Substitutions in a minibinder against an Actinomycetota rhodanese domain-containing protein

The target is a rhodanese domain-containing protein from Actinomycetota.

Target sequence: MALGINNSPSIEPEQLEKLIQDGFKLIDVREQDEWNAGHHKSAEHIPMGMITDNMNKFKDSEKYIFVCRSGARSGRVTNFIASQDIESYNLSGGMKELQNFTEKIFNSEGNPGQII

Starting binder sequence: SELEEKKAEMASIIEEMEEEGEDEEKADEAFKIFIEFSMKDPSNEEELQDLFMRFMNLRLAYVKAKAAQ

Predicted complex (target, then binder):
Amino acid sequence: MALGINNSPSIEPEQLEKLIQDGFKLIDVREQDEWNAGHHKSAEHIPMGMITDNMNKFKDSEKYIFVCRSGARSGRVTNFIASQDIESYNLSGGMKELQNFTEKIFNSEGNPGQII
Amino acid sequence: SELEEKKAEMASIIEEMEEEGEDEEKADEAFKIFIEFSMKDPSNEEELQDLFMRFMNLRLAYVKAKAAQ
Repeated sequence: MALGINNSPSIEPEQLEKLIQDGFKLIDVREQDEWNAGHHKSAEHIPMGMITDNMNKFKDSEKYIFVCRSGARSGRVTNFIASQDIESYNLSGGMKELQNFTEKIFNSEGNPGQII
Repeated sequence: SELEEKKAEMASIIEEMEEEGEDEEKADEAFKIFIEFSMKDPSNEEELQDLFMRFMNLRLAYVKAKAAQ
């Protein structure tokens, strides 16, 4: 795995689908309007400001991939979650890059979404 | 600059929380600044990462203390 821009543990977008199939959990930490406009079908939405309120959802037995728009916010979250001894990775390049490697981007109405 | 002013404001809020304890209003204010700052200027990552980590650990401690009551 390559280090991301902010030195967090990271994975590349082309790896995502295989890792989801292997049981990794994708967590989108963007704001609600960003999520509503377009997000990965398999993602769970936990805005960055809600991470600590939702710490009980993160299990030591699971592996997590955090994503935001470009990788900066999610890299910071990844470093925080890793400091809590939970296996986590940042999606390098964020949703901006991921949209070029998948057709699973949908808005909250279930139609093809946009990354904003 | 406005971004440097907001960063200093965020650091001041975090320092107050470290010394005086958790205050939801201050935490919400710092978080809004942190989101805005992260969206506008990610280039100063080391300082932002330190501030973020300090803030998140304060928030986690608060959540844990609240759950224990």

None of these binders was made or assayed, so every structure and binding effect described here is a prediction.

The first step combines F34L, L48M and R59I in the binder, and predicted binding is weaker. L34 lies against target M48 and G49, but M48 in the binder makes no lasting contact. I59 loses the arginine's contact with target T52 and its salt bridge to D53. The binder also docks differently, so blame is hard to assign. The starting design remains the reference.

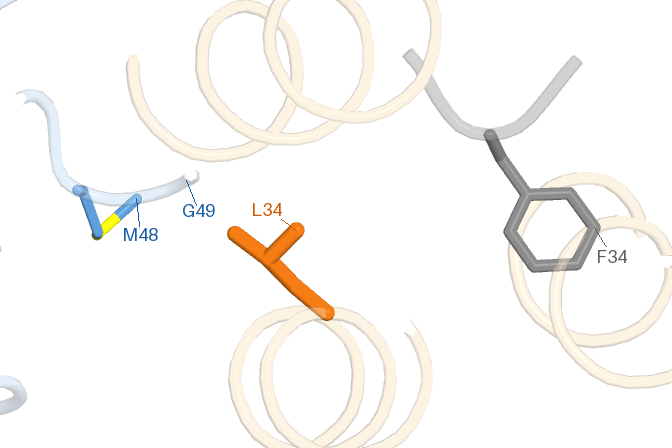
F34L near target M48 and G49, with the old binder superposed on the new model, the old side chain gray, the new one orange and target residues blue. Dashes in these pictures mark polar contacts in a single prediction; the text follows the consensus of the predictions, so the two can differ.

With Q49W and R59H, both in helix 3, predicted affinity decreases. The tryptophan keeps the glutamine's contacts with target R76 and N79 and also reaches N6 and G75. The histidine hydrogen-bonds to target T52 but gives up the salt bridge to D53. Wider contact is not necessarily a better fit, and neither substitution is kept.

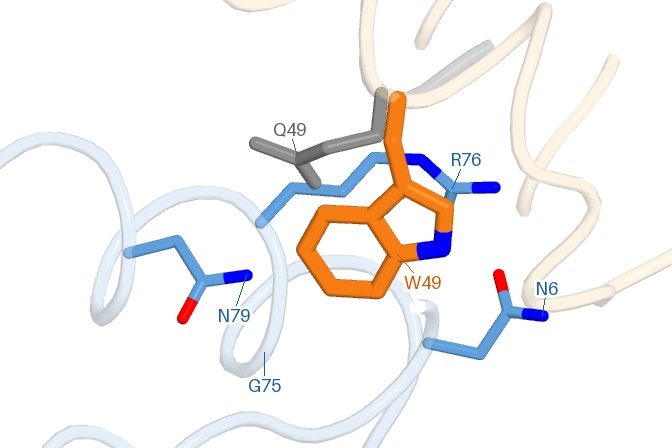
Q49W with target N6, G75, R76 and N79.

Next come F31Y, E45D, E46P and N57K, and predicted binding is improved. In helix 2, Y31 keeps the ring's contacts with target M48 and G49 while adding hydrogen bonds to E31 and the G49 backbone. The other three hardly meet the target, so the new hydroxyl is a plausible contributor, though not an isolated one. Binder S43 gains a backbone hydrogen bond to target R76, while binder R59 loses its salt bridge. This design becomes the reference.

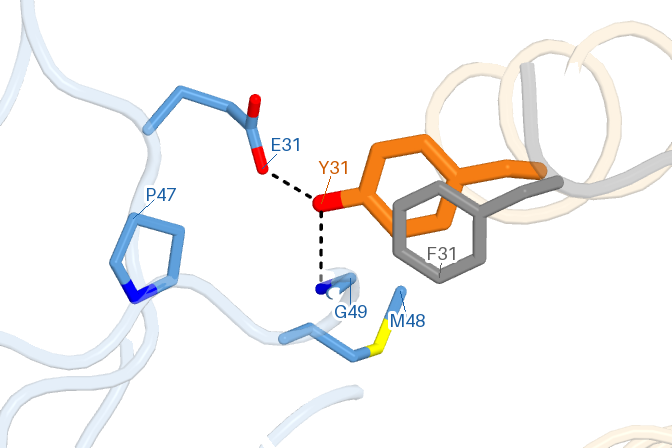
F31Y with target E31, P47, M48 and G49.

M39N and P42E together make predicted binding stronger. Where the methionine only grazed the target, the shorter, polar N39 hydrogen-bonds to target E31 and rests against M48, while binder Y31 lets go of both. Loop residue E42, like the proline, just brushes target S70 and A72. Binder S38 adds a backbone hydrogen bond to target R76. The amide probably suits this partly charged patch, and both substitutions are carried forward.

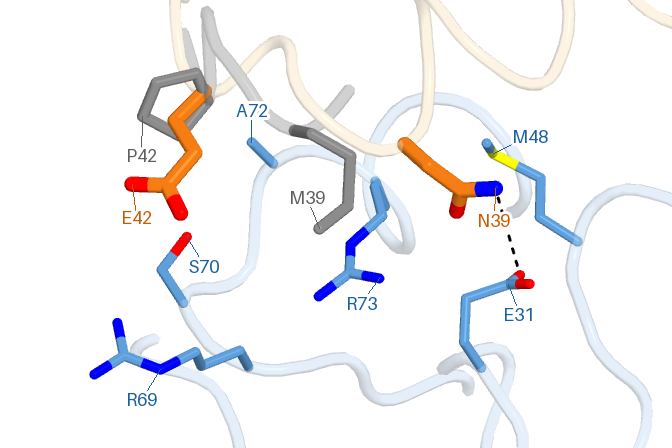
M39N and P42E with target E31, M48, R69, S70, A72 and R73, the old binder superposed on the new model.

Y31F, I35A and N39Q, all in helix 2, reduce predicted binding. Without its hydroxyl, F31 loses the hydrogen bond and steady contact with target G49, and the small A35 scarcely reaches that glycine. Q39 still bonds to target E31, and binder R59 regains its salt bridge, so the poorer coverage of G49 is the likelier cause. The reference stands.

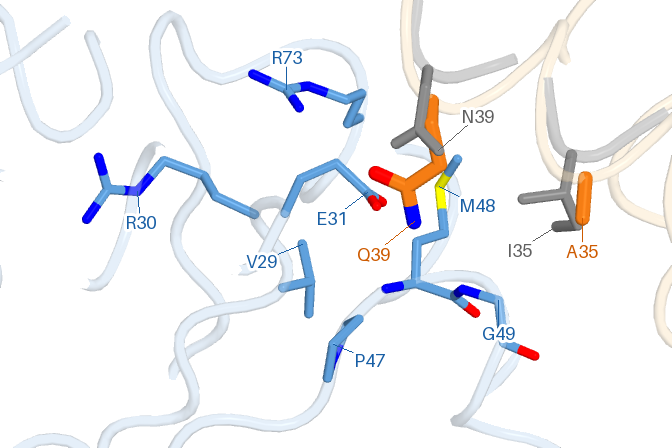
N39Q and I35A with target V29, R30, E31, P47, M48, G49 and R73.

For S38E with V63H, predicted affinity falls. E38 forms a salt bridge with target R69 but loses the serine's contact with M48 and its backbone bond to R76. H63 sits closer against target T52 and D53 than valine did. The binder shifts, and its N39 and D41 lose hydrogen bonds to target E31 and R76, respectively. The new charge pair may come at the expense of that network, and the design is set aside.

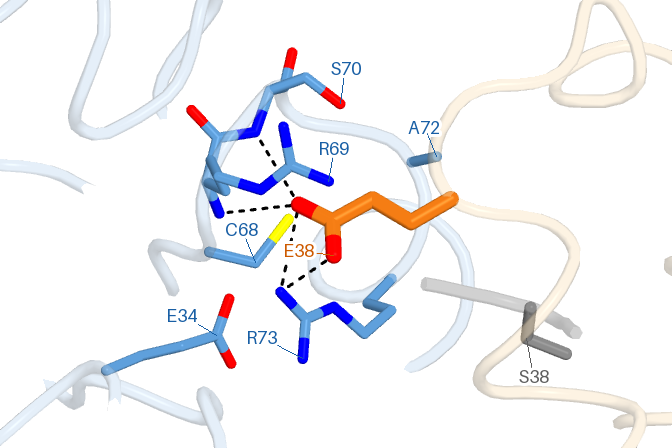
S38E with target E34, C68, R69, S70, A72 and R73, the old binder superposed on the new model.

Predicted binding is weaker with N39K, N44F and K57G. The long lysine at 39 gives up the hydrogen bond to target E31 and the contact with M48, merely skimming E34, so an opposite charge seems a poor stand-in for the short amide. F44 finds target N6, while G57 loses most of the contact with target F80. None of the three is retained.

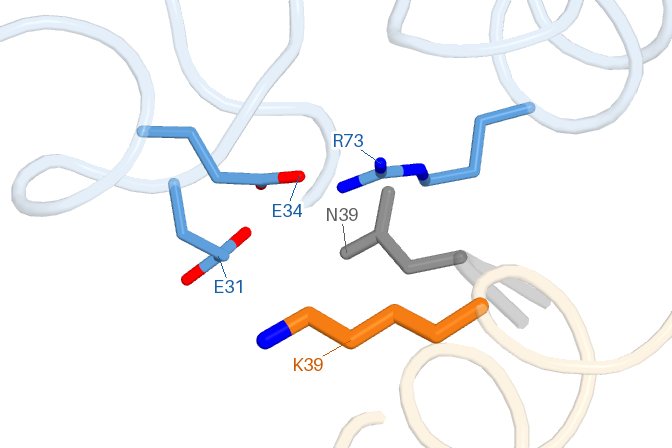
N39K with target E31, E34 and R73, the old binder superposed on the new model.

When D41M is paired with V63L, predicted affinity increases. Loop residue M41 loses the aspartate's salt bridge to target R76 but keeps the backbone hydrogen bond. In helix 3, the longer L63 settles against target T52 and D53, which valine hardly reached. Binder E42 gains a salt bridge to target R73, and binder S43 a backbone bond to R76. Better filling at 63 and a better-seated loop could both contribute. This is the new reference.

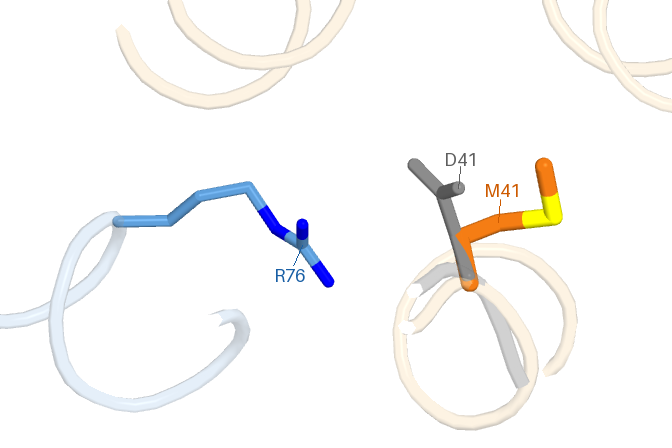
D41M with target R76.

The following step brings Y31F, N39S, M41D and L63I, and predicted binding is reduced. F31 still touches target G49 but cannot hydrogen-bond to its backbone or to T52. S39 loses the side-chain bond to target E31 and the contact with M48. I63 contacts the same residues as leucine, and D41 restores the salt bridge to target R76. That bridge apparently cannot offset the lost hydrogen bonds, including one from binder Q49 to target N79. The reference is unchanged.

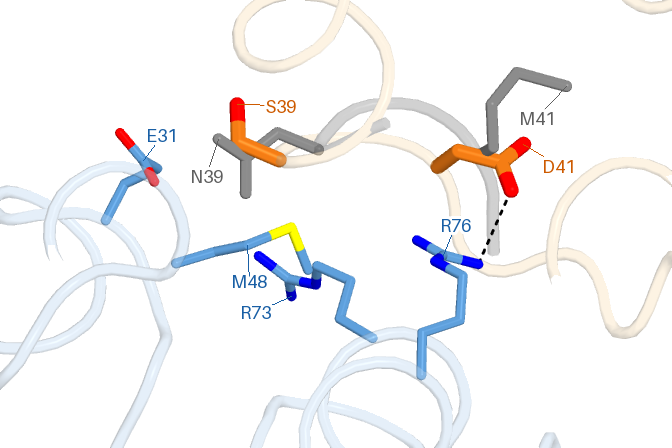
N39S and M41D with target E31, M48, R73 and R76.

With E15K, I33E and S38I, predicted binding is stronger. Positions 15 and 33 have no stable contact with the target before or after. In place of the serine's backbone bond to target R76, I38 lays a branched hydrocarbon side chain against M48 and R76. Nonpolar contact with the methionine and the arginine's stem is the likeliest explanation, although the other two substitutions may act indirectly. All three enter the reference.

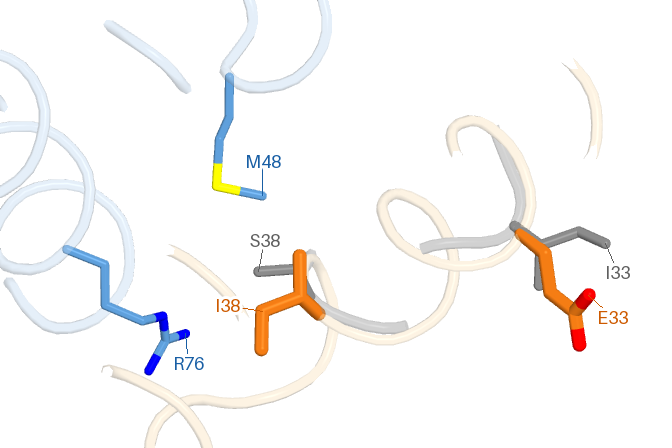
S38I and I33E, shown with target M48 and R76.

I38Y, P46T, Q49T and M53Y lower predicted affinity. Y38 keeps target R76 but leaves M48, and T46 loses a faint contact with target G4. The short T49 no longer hydrogen-bonds to target N79, and Y53 also loses N79 while keeping F80 and S83. The reduced hold on M48 and N79 may explain the decline, and the design is dropped.

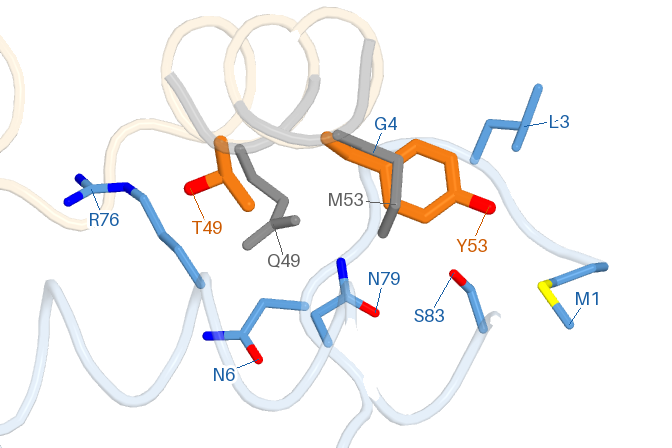
M53Y and Q49T with target M1, L3, G4, N6, R76, N79 and S83.

After I38N, M41N, Q49A and K57E, predicted binding is weaker. N38 touches target M48 and hydrogen-bonds to R76, and N41 preserves the backbone bond to R76. However, A49 is too short to hold target R76 or N79, and E57 withdraws from F80. The emptied space at 49 is a reasonable suspect among the four. The reference stays.

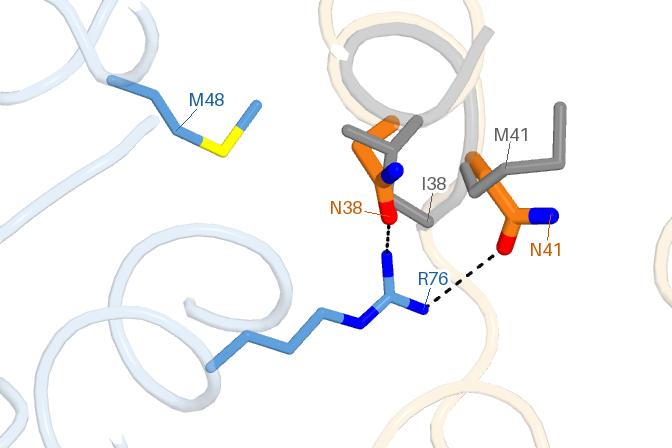
I38N and M41N with target M48 and R76.

Q49I with R59I causes a large decrease in predicted affinity. I49 has no amide to bond with target N79, loses R76 as well, and only grazes N6. I59 still meets target T52, while binder M53 loses target S83. The contacts point more to position 49, but they do not fully explain the size of the drop. Both substitutions are discarded.

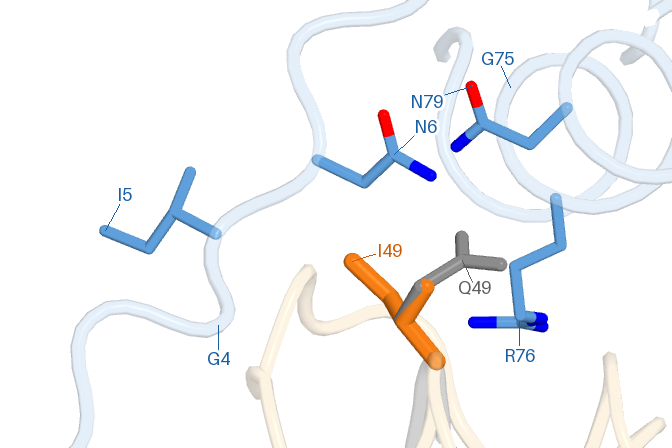
Q49I with target G4, I5, N6, G75, R76 and N79.

I35M and K57R leave predicted binding essentially unchanged. M35 covers target G49 as isoleucine did and extends to M48, while binder I38 loses M48. R57 has less contact with target F80 than the lysine had, and binder L60 loses F80. Gains and losses may roughly cancel, and the reference is kept.

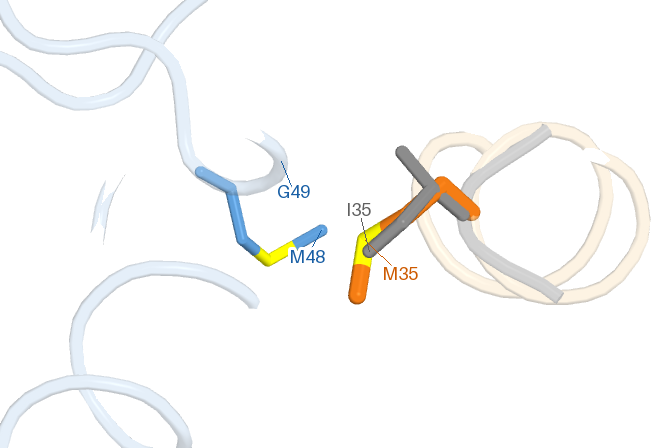
I35M with target M48 and G49.

Predicted binding is much weaker with Y31Q, M56L and R59Q. Q31 loses the tyrosine's bond to the target G49 backbone and most of its contact there. L56 keeps target T52 and F80 but misses I51, which the longer, unbranched methionine reached. Q59 stays beside target T52. The binder shifts, perhaps because helices 2 and 3 lose support together. These substitutions are not adopted.

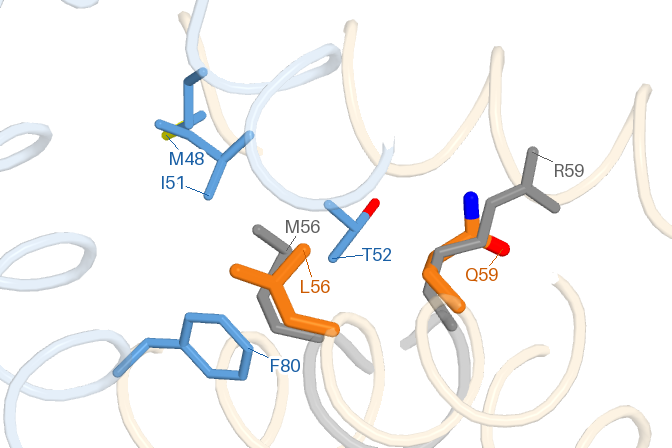
M56L and R59Q with target M48, I51, T52 and F80.

I35N together with E42I reduces predicted binding. The smaller, polar N35 makes little contact with target G49, and the nonpolar I42 cannot keep the glutamate's hydrogen bond to target S70. Either mismatch could be responsible, and the reference holds.

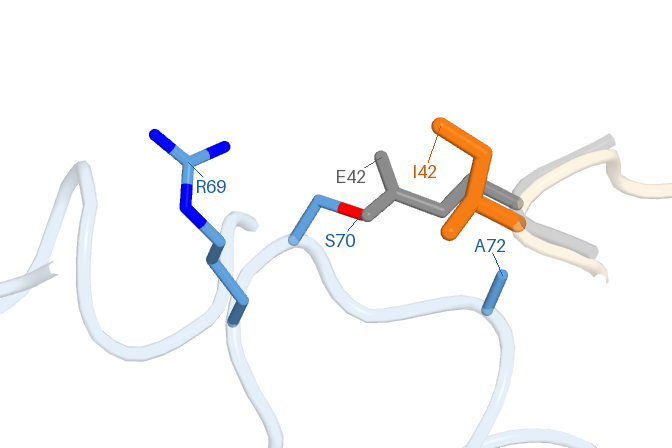
E42I with target R69, S70 and A72.

The best design is therefore the reference established by E15K, I33E and S38I. It also carries F31Y, M39N, D41M, P42E, E45D, E46P, N57K and V63L. Its interface is modelled with confidence, and its predicted binding is far stronger than that of the starting design.

Final binder sequence: SELEEKKAEMASIIKEMEEEGEDEEKADEAYKEFIEFINKMESNDPELQDLFMRFMKLRLAYLKAKAAQ

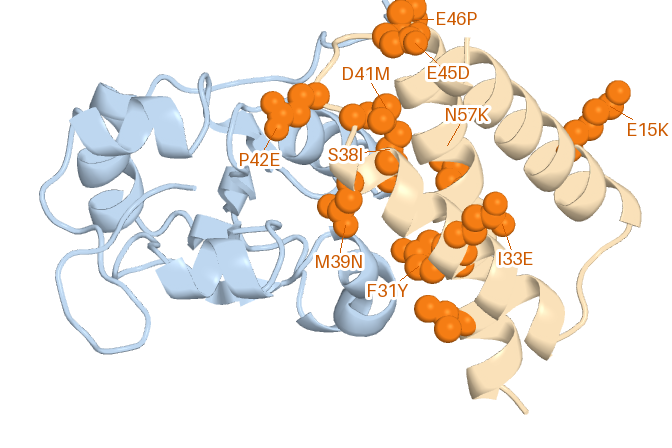
The final complex, with the target pale blue, the binder pale orange and side chains that differ from the start as orange spheres.

Against this target, the predictions favor a nonpolar center bordered by well-placed hydrogen bonds. On binder helix 3, F52, M53, M56 and L60 cover the surface formed by target M48, I51, V77, F80 and their neighbors, though F52 and L60 were never varied. L63 extends this coverage to target T52 and D53. On helix 2, the favored side chains are tyrosine at 31 to bond with the target G49 backbone, isoleucine or methionine at 35 to cover that glycine, and isoleucine at 38 against target M48 and R76.

At the polar border, the models prefer binder N39 bonding to target E31 and R73, binder Q49 bonding to target N79, and binder E42 beside target S70, with the loop backbone at 41 and 43 holding target R76. Every design that replaced binder Y31, N39, Q49 or R59 has weaker predicted binding, although each carried other substitutions too. The predictions argue against those replacements, against small side chains at 35, and against gaining a salt bridge at the cost of existing hydrogen bonds and close nonpolar contact.